Side-chain edits in a nanobody against a DUF4314 protein

The target was a DUF4314 domain-containing protein, or possibly a single domain of it. Its modelled binding site consisted mostly of loops, in which hydrophobic side chains lay among acidic and polar ones.

Target sequence: MNAKIVELLKRRYPAGTRVRLLKMEDPNPVPVGMLGTVEDVDDIGSLIVQWDNGRQLHVLHGIDEVEKIDS

Starting nanobody sequence: ELQLVESGGGLVQAGGSLTVSCAASGFTVSTYVMGWSRQAPGKERELVAFITRYGSTFYEDTVKGRFTISRDNAKNTLYLQMNSLKPEDTAMYYCARYPTESNSRAYWGQGTQVTVSG

Co-folded model of the target and the binder:
């Protein structure tokens, strides 16, 4: 893994960051617009997210999209 | 039993091409994010490419345009086609199964050596 990219993602999305899903390419996705809380970033740059609907589907770097929210 | 077995590595001249394969057993490759990473001596393991459950692909910038990740769901096998190889591509290449939900751990194969000589 490119450790610099993972470190940048961890700085941008520290544990506790609130996000809203914008785009997800998965056969069983979390719905777009769902809110969640970032728990960690893994070694391939995926955001490990606890979604408010109970799911824990990861946000894949370069594929899926989220935005930070102000709450 | 869960296994990832890489093969197809070897010695190739700069500018050449090589395909490495990863045969999976104990799970279905299309139900996970699958990827290739590489590790050169004295360096950290780095992501090369991954393919999502939906079939979208991601490539590290240094290999984009030269490498192609793919899978054959009927054979339960992951591939990495490497073209325009450079000496800096020399590394042990590892197949991996990545968790897509929850705290599951990544699972790694044993690796296959790719050596690119100038």
């Amino acid at each position: 893994m490119n450790a610099k990219i993972v470190e940048l993602l961890k700085r941008r999305y520290p544990a506790g960051t609130r996000v809203r899903l914008l785009k997800m390419e998965d056969p069983n996705p979390v719905p777009v617009g769902m809110l969640g809380t970032v728990e960690d970033v893994d070694d391939i740059g995926s955001l490990i997210v606890q979604w408010d609907n109970g799911r824990q589907l990861h946000v894949l770097h370069g594929i899926d999209e989220v935005e930070k929210i102000d709450s | 039993e869960l296994q990832l077995v890489e093969s197809g590595g070897g010695l190739v001249q700069a500018g050449g091409s090589l395909t490495v394969s990863c045969a999976a057993s104990g799970f279905t490759v299309s139900t996970y994010v699958m990827g290739w990473s590489r590790q050169a001596p004295g360096k950290e393991r780095e992501l090369v490419a991954f393919i999502t459950r939906y079939g979208s692909t991601f490539y590290e910038d240094t290999v984009k345009g030269r490498f192609t990740i793919s899978r054959d769901n009927a054979k339960n096998t992951l591939y990495l086609q490497m073209n325009s190889l450079k000496p800096e591509d020399t590394a042990m290449y590892y197949c991996a199964r990545y968790p897509t939900e929850s705290n599951s751990r990544a699972y790694w194969g044993q690796g296959t050596q790719v050596t690119v000589s100038g």

The binder was a nanobody (VHH) of 118 residues, with three binding loops, CDR1 to CDR3, mounted on a framework. Residues are numbered sequentially along each chain, not by an antibody convention. All structures and outcomes were computed rather than measured, and real binding may differ. Each variant was compared with the baseline, meaning the best design up to that point.

1. The first variant had aspartate in place of Pro99, a CDR3 residue that lay against target His58 and hydrogen-bonded to it through the backbone. Modelled in complex with the target, it was seemingly a stronger binder, and the edit was kept. Asp99 only grazed His58, while binder Thr100 settled against that histidine. Binder Glu101 lost its salt bridge to target Arg55, along with its hydrogen bond and packing at target Gln56. These contacts did not readily explain the gain, which may have come from the added negative charge or a less constrained backbone.

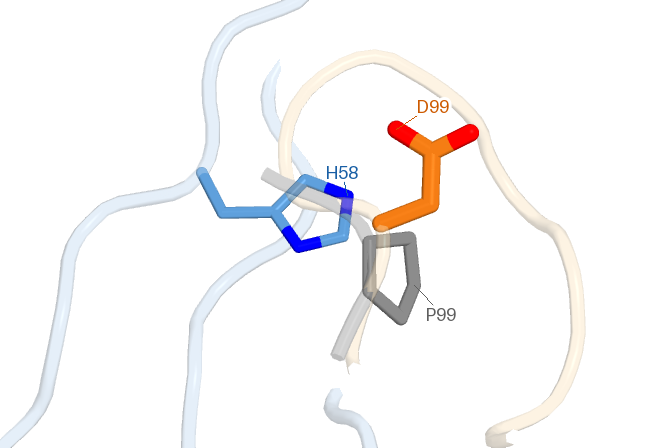
Aspartate in place of Pro99 near target His58, with the old side chain gray, the new one orange and the target blue. Dashes in these pictures mark polar contacts in a single prediction; only those that persist from model to model count as bonds in the text.

2. Tyrosine was put in place of Phe58, whose ring in CDR2 rested on target His61 and Gly62. Predicted binding improved, and Tyr58 joined the baseline. The new ring touched the same residues. Tyrosine adds only a hydroxyl group, so a more polar ring edge may have suited this spot, although no new hydrogen bond appeared.

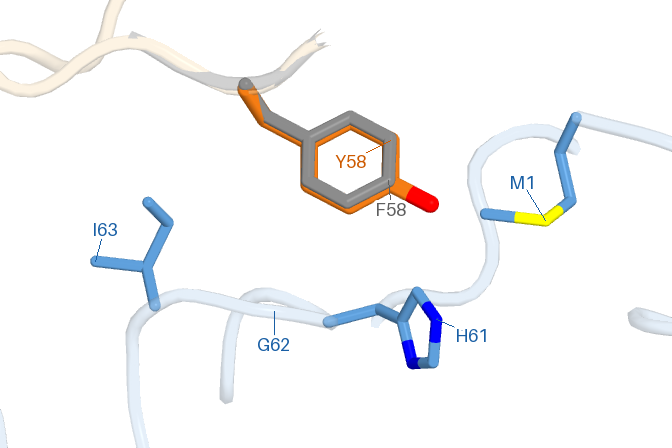
Tyrosine in place of Phe58, with target Met1, His61, Gly62 and Ile63.

3. The binder then received histidine in place of Tyr58, the ring covering target His61 and Gly62. What followed in the model was impaired binding, so tyrosine stayed. The histidine merely brushed target Met1 and His61, and binder Ser56 parted from target Ile63. The smaller ring probably covered the surface less well, and new contacts between binder Glu60 and target Met1 did not compensate.

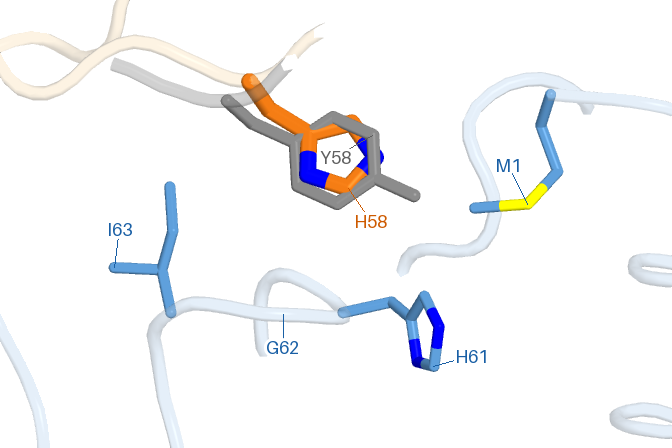
Histidine in place of Tyr58, with target Met1, His61, Gly62 and Ile63.

4. Serine was tried in place of Glu101, a CDR3 residue by now only lightly touching target Gln56, Leu57 and His58. This variant was predicted to bind less avidly than the baseline. Serine kept faint contact with Gln56 and Leu57 alone. Elsewhere, binder Phe50 met target Ile44 and binder Ser56 left target Ile63. Glutamate's length or charge apparently contributed more than its sparse contacts suggested.

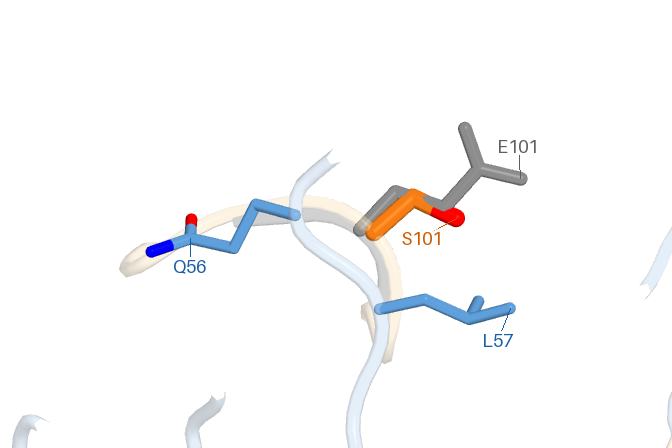
Serine in place of Glu101, beside target Gln56 and Leu57.

5. Aspartate in place of Glu101 kept the charge but shortened the side chain that skimmed target Gln56, Leu57 and His58. Put simply, the modelled binder stuck far less tightly. Asp101 formed a salt bridge with target Arg55, while binder Asn103 lost its packing against target Ile48. Since both short replacements did worse, glutamate's reach probably mattered, and the new ion pair may have drawn CDR3 out of position.

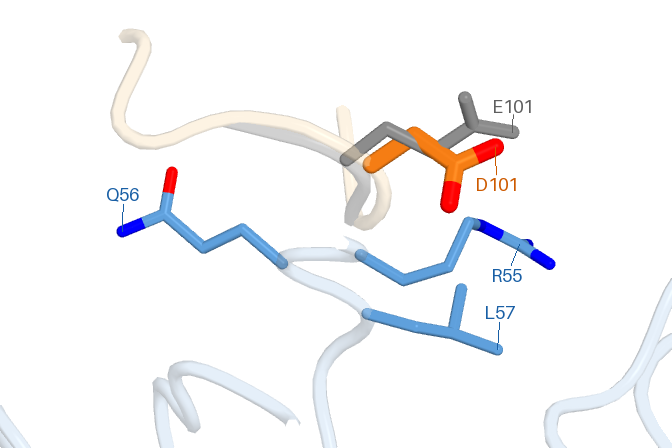
Aspartate in place of Glu101, beside target Arg55, Gln56 and Leu57.

6. The next edit put serine in place of Arg53, which extended from CDR2 to form a salt bridge with target Asp26 and lie against Pro27. It was predicted to be a large setback. Ser53 found no lasting contact, binder Phe50 and Thr52 both left target Leu60, and Thr52 also left Ile63. Although binder Glu101 paired with target Arg55 again, the losses suggested that arginine had helped hold CDR2 over the hydrophobic patch.

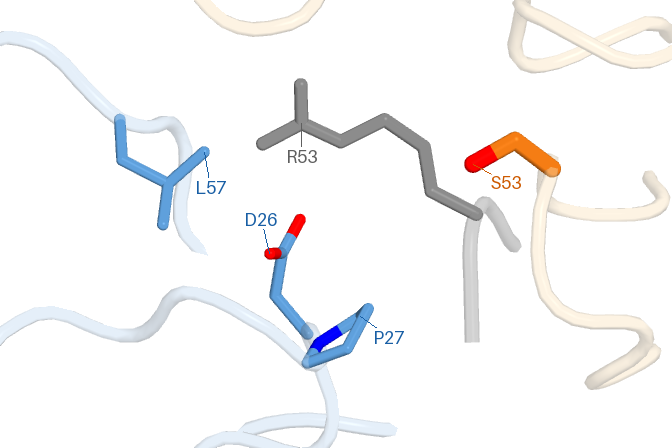
Serine in place of Arg53, with target Asp26, Pro27 and Leu57.

7. Glycine in place of Tyr54 removed a CDR2 ring that lay across target Glu25, Asp26 and Pro27. In the modelled complex this variant appeared to be a stronger binder, and it became the baseline. Gly54 scarcely reached Glu25 and Pro27, but binder Thr52 and the backbone of Ser56 gained hydrogen bonds to Glu25, as Ser56 left target Ile63. Less bulk, or glycine's greater backbone freedom, probably let the loop close around the target's carboxylate.

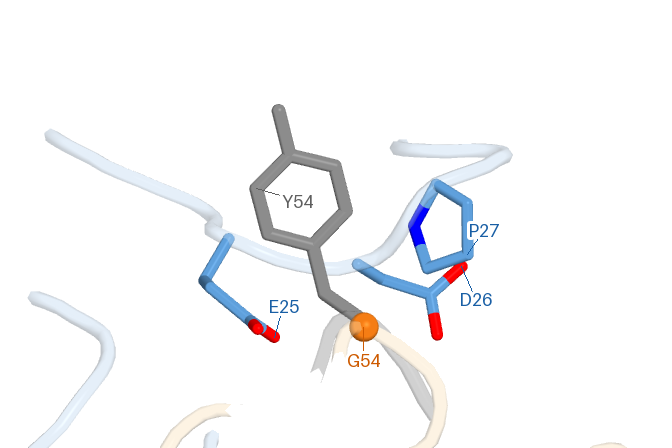
Glycine in place of Tyr54, with target Glu25, Asp26 and Pro27.

8. Lysine was put in place of Thr52, which now hydrogen-bonded to target Glu25 and nestled against Leu60 and Ile63. Computed binding deteriorated sharply. Lys52 kept the hydrophobic contacts, bonded to the backbone of Glu25 and formed a salt bridge with target Asp64. However, binder Ser56 lost its backbone bond to Glu25, binder Tyr58 left target His61, and binder Arg53 came near the like-charged target Arg55. Accommodating the long side chain seemingly cost more than its salt bridge returned.

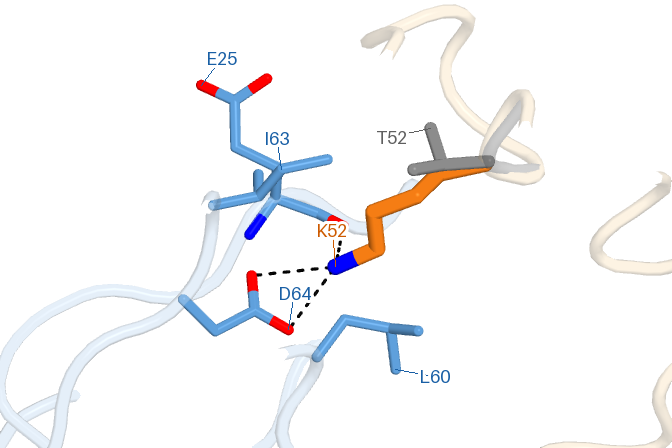
Lysine in place of Thr52, with target Glu25, Leu60, Ile63 and Asp64.

9. CDR1 was given lysine in place of Val33, which sat against target Leu60. The predicted result was a severe impairment of binding. The model could not place this variant reliably, so no new contacts could be assigned. A long, charged side chain was plausibly a poor match for a site where a compact, nonpolar one had met leucine.

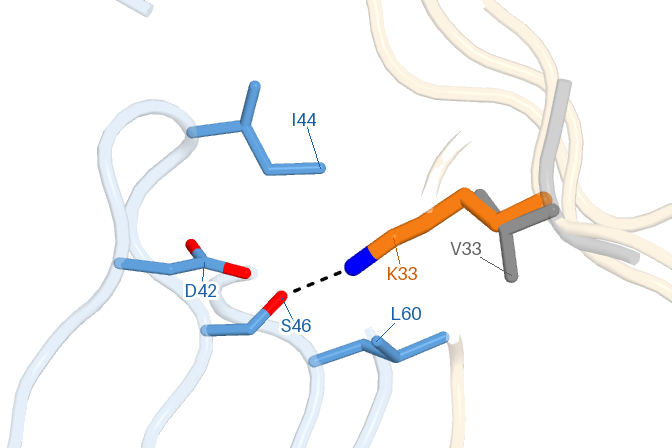
Lysine in place of Val33, with target Asp42, Ile44, Ser46 and Leu60.

10. Arginine in place of Asp99 reversed the charge of a residue that only grazed target His58. The variant was expected to bind far less avidly than the baseline. Again no trustworthy arrangement of the complex emerged. Either the positive charge or the added bulk could have disturbed CDR3, and this edit did not separate the two.

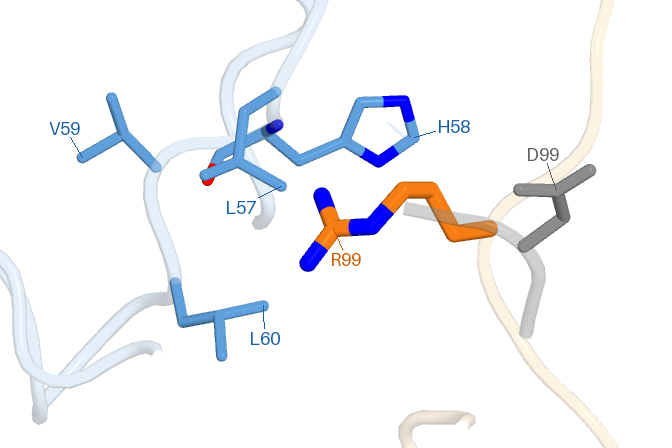
Arginine in place of Asp99, laid onto the baseline's pose, with target Leu57, His58, Val59 and Leu60.

11. Isoleucine was tried in place of Tyr58, the binder's contact with target His61 and Gly62. In plain terms, the edit loosened the predicted grip. Ile58 leaned on target Ile63 instead, while binder Thr52 lost that residue and binder Val33 lost target Leu60. Binder Glu101 regained its salt bridge to target Arg55. A branched side chain apparently could not stand in for a flat ring, despite being hydrophobic.

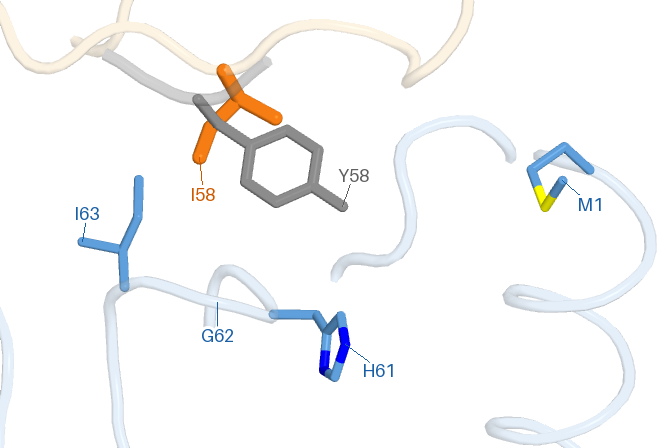
Isoleucine in place of Tyr58, with target Met1, His61, Gly62 and Ile63.

12. Alanine in place of Ser102 removed the hydroxyl from a CDR3 residue whose backbone hydrogen-bonded to target His58. For predicted binding the edit was a wash, and the baseline kept serine. Ala102 made the same bond. Because that interaction used the main chain, the hydroxyl was probably dispensable.

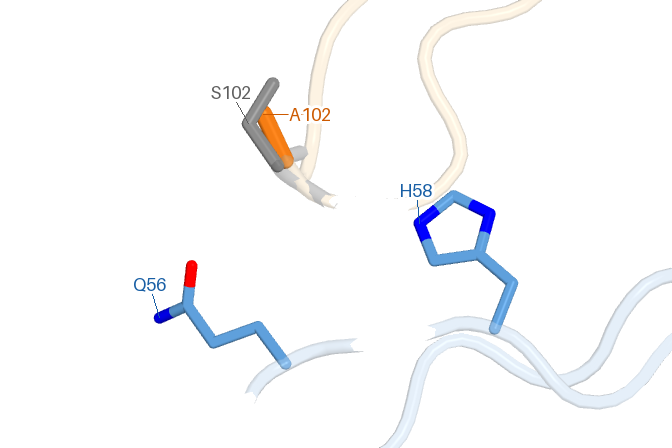
Alanine in place of Ser102, beside target Gln56 and His58.

13. Tyrosine was put in place of Thr100, which lay against target His58 and shared a backbone-to-backbone hydrogen bond with it. As modelled, this variant seemed a much weaker binder. Tyr100 kept the bond and reached target Asp26, Leu57 and Leu60, and its CDR3 neighbours gained polar contacts. Yet binder Val33 lost Leu60, and binder Ser56 lost its backbone bond to target Glu25. The large ring may have made its contacts by crowding the other loops aside.

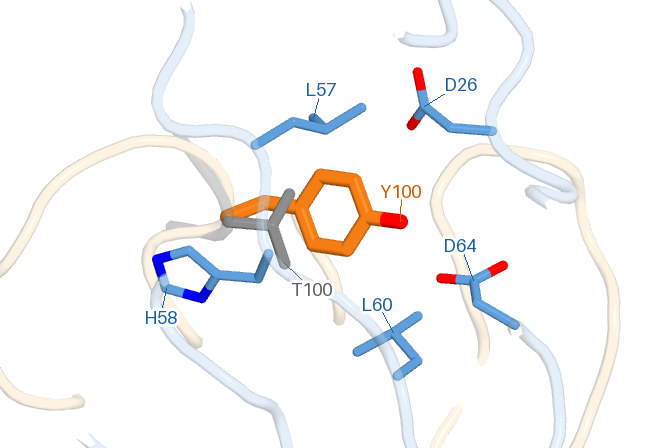
Tyrosine in place of Thr100, with target Asp26, Leu57, His58, Leu60 and Asp64.

14. Asparagine in place of Asp99 put a neutral group of similar shape at the position that brushed target His58. Predicted binding fell steeply, even though Asn99 made a backbone hydrogen bond to His58. Together with the proline and arginine results, this pointed to the negative charge as the useful feature. The contacts did not reveal why it helped.

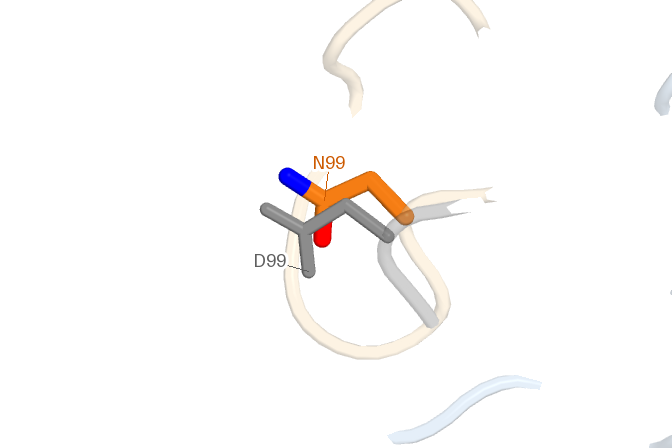
Asparagine in place of Asp99, with no target residue near enough to be drawn.

15. The binder was given tryptophan in place of Ser102, whose main chain bonded to target His58. The computed consequence was weaker binding. Trp102 rested on target Gln56, and the bond to His58 disappeared. Since alanine had been tolerated, the position probably needed a side chain small enough to let the backbone approach.

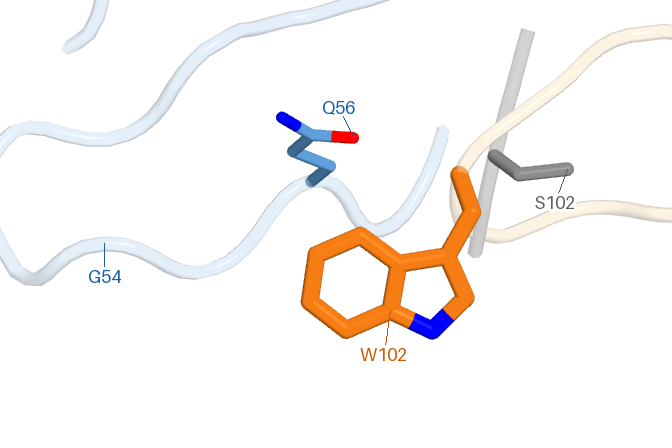
Tryptophan in place of Ser102, beside target Gly54 and Gln56.

16. Tyrosine was tried in place of Arg53, the salt-bridge partner of target Asp26 and a neighbour of Pro27. This variant was predicted to bind much less avidly than the baseline. Tyr53 lay against both residues but could not form the ion pair. Binder Thr52 left target Leu60, and binder Ser56 traded part of its hold on target Glu25 for contact with Ile63. As with serine, the missing positive charge was the likely cause.

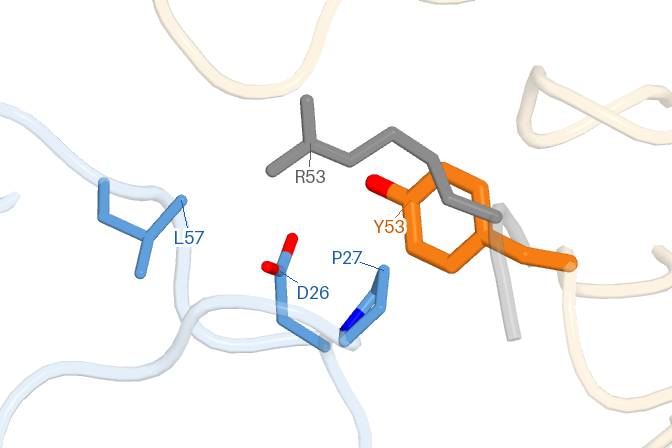
Tyrosine in place of Arg53, with target Asp26, Pro27 and Leu57.

17. Aspartate was put in place of Tyr58, whose ring lay over target His61 and Gly62. In short, the binder was expected to stick less tightly, and the baseline stood. Asp58 made only glancing contact with His61, while binder Val33 and Thr52 lost target Leu60 and Ile63, respectively. Like histidine and isoleucine, aspartate probably lacked the broad face that this surface favored.

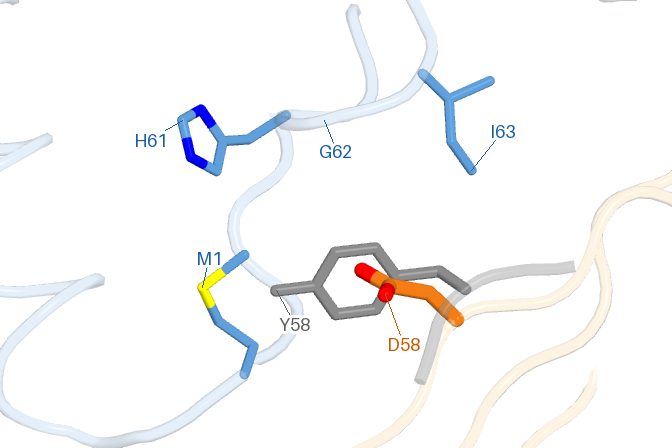
Aspartate in place of Tyr58, with target Met1, His61, Gly62 and Ile63.

The best design overall was variant 7, which combined aspartate in place of Pro99, tyrosine in place of Phe58 and glycine in place of Tyr54. It was predicted to bind far better than the starting nanobody, and its interface was modelled with confidence.

Final nanobody sequence: ELQLVESGGGLVQAGGSLTVSCAASGFTVSTYVMGWSRQAPGKERELVAFITRGGSTYYEDTVKGRFTISRDNAKNTLYLQMNSLKPEDTAMYYCARYDTESNSRAYWGQGTQVTVSG

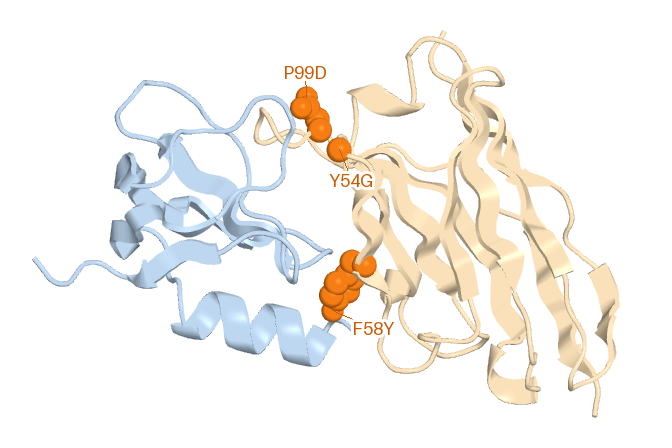
The whole final complex, with the target pale blue, the binder pale orange and the edits at positions 54, 58 and 99 as orange spheres.

Taken together, the predictions favored a binder that covered the target's hydrophobic patch and paired with the acids beside it. Binder Val33, Phe50 and Thr52 between them covered target Leu60 and Ile63. Small hydroxyl-bearing residues at binder positions 52 and 56 hydrogen-bonded to target Glu25, apparently helped by glycine at 54, while the positive Arg53 paired with target Asp26. Tyrosine was the best residue tried at binder position 58, over target His61 and Gly62. Framework residues Leu47 and Glu60 met target Met1, and binder Tyr98 and Asn103 met target Ile44 and Ile48, although no edit probed these binder positions.

In CDR3, the predictions favored compact residues at 100 and 102, whose backbones bonded to target His58, together with aspartate at 99 and the longer glutamate at 101. They disfavored lysine at 33 or 52, large rings at 100 or 102, shorter side chains at 101, and loss of charge at 53 or 99. An added salt bridge or a larger side chain did not improve predicted binding when it displaced contacts that the loops already made.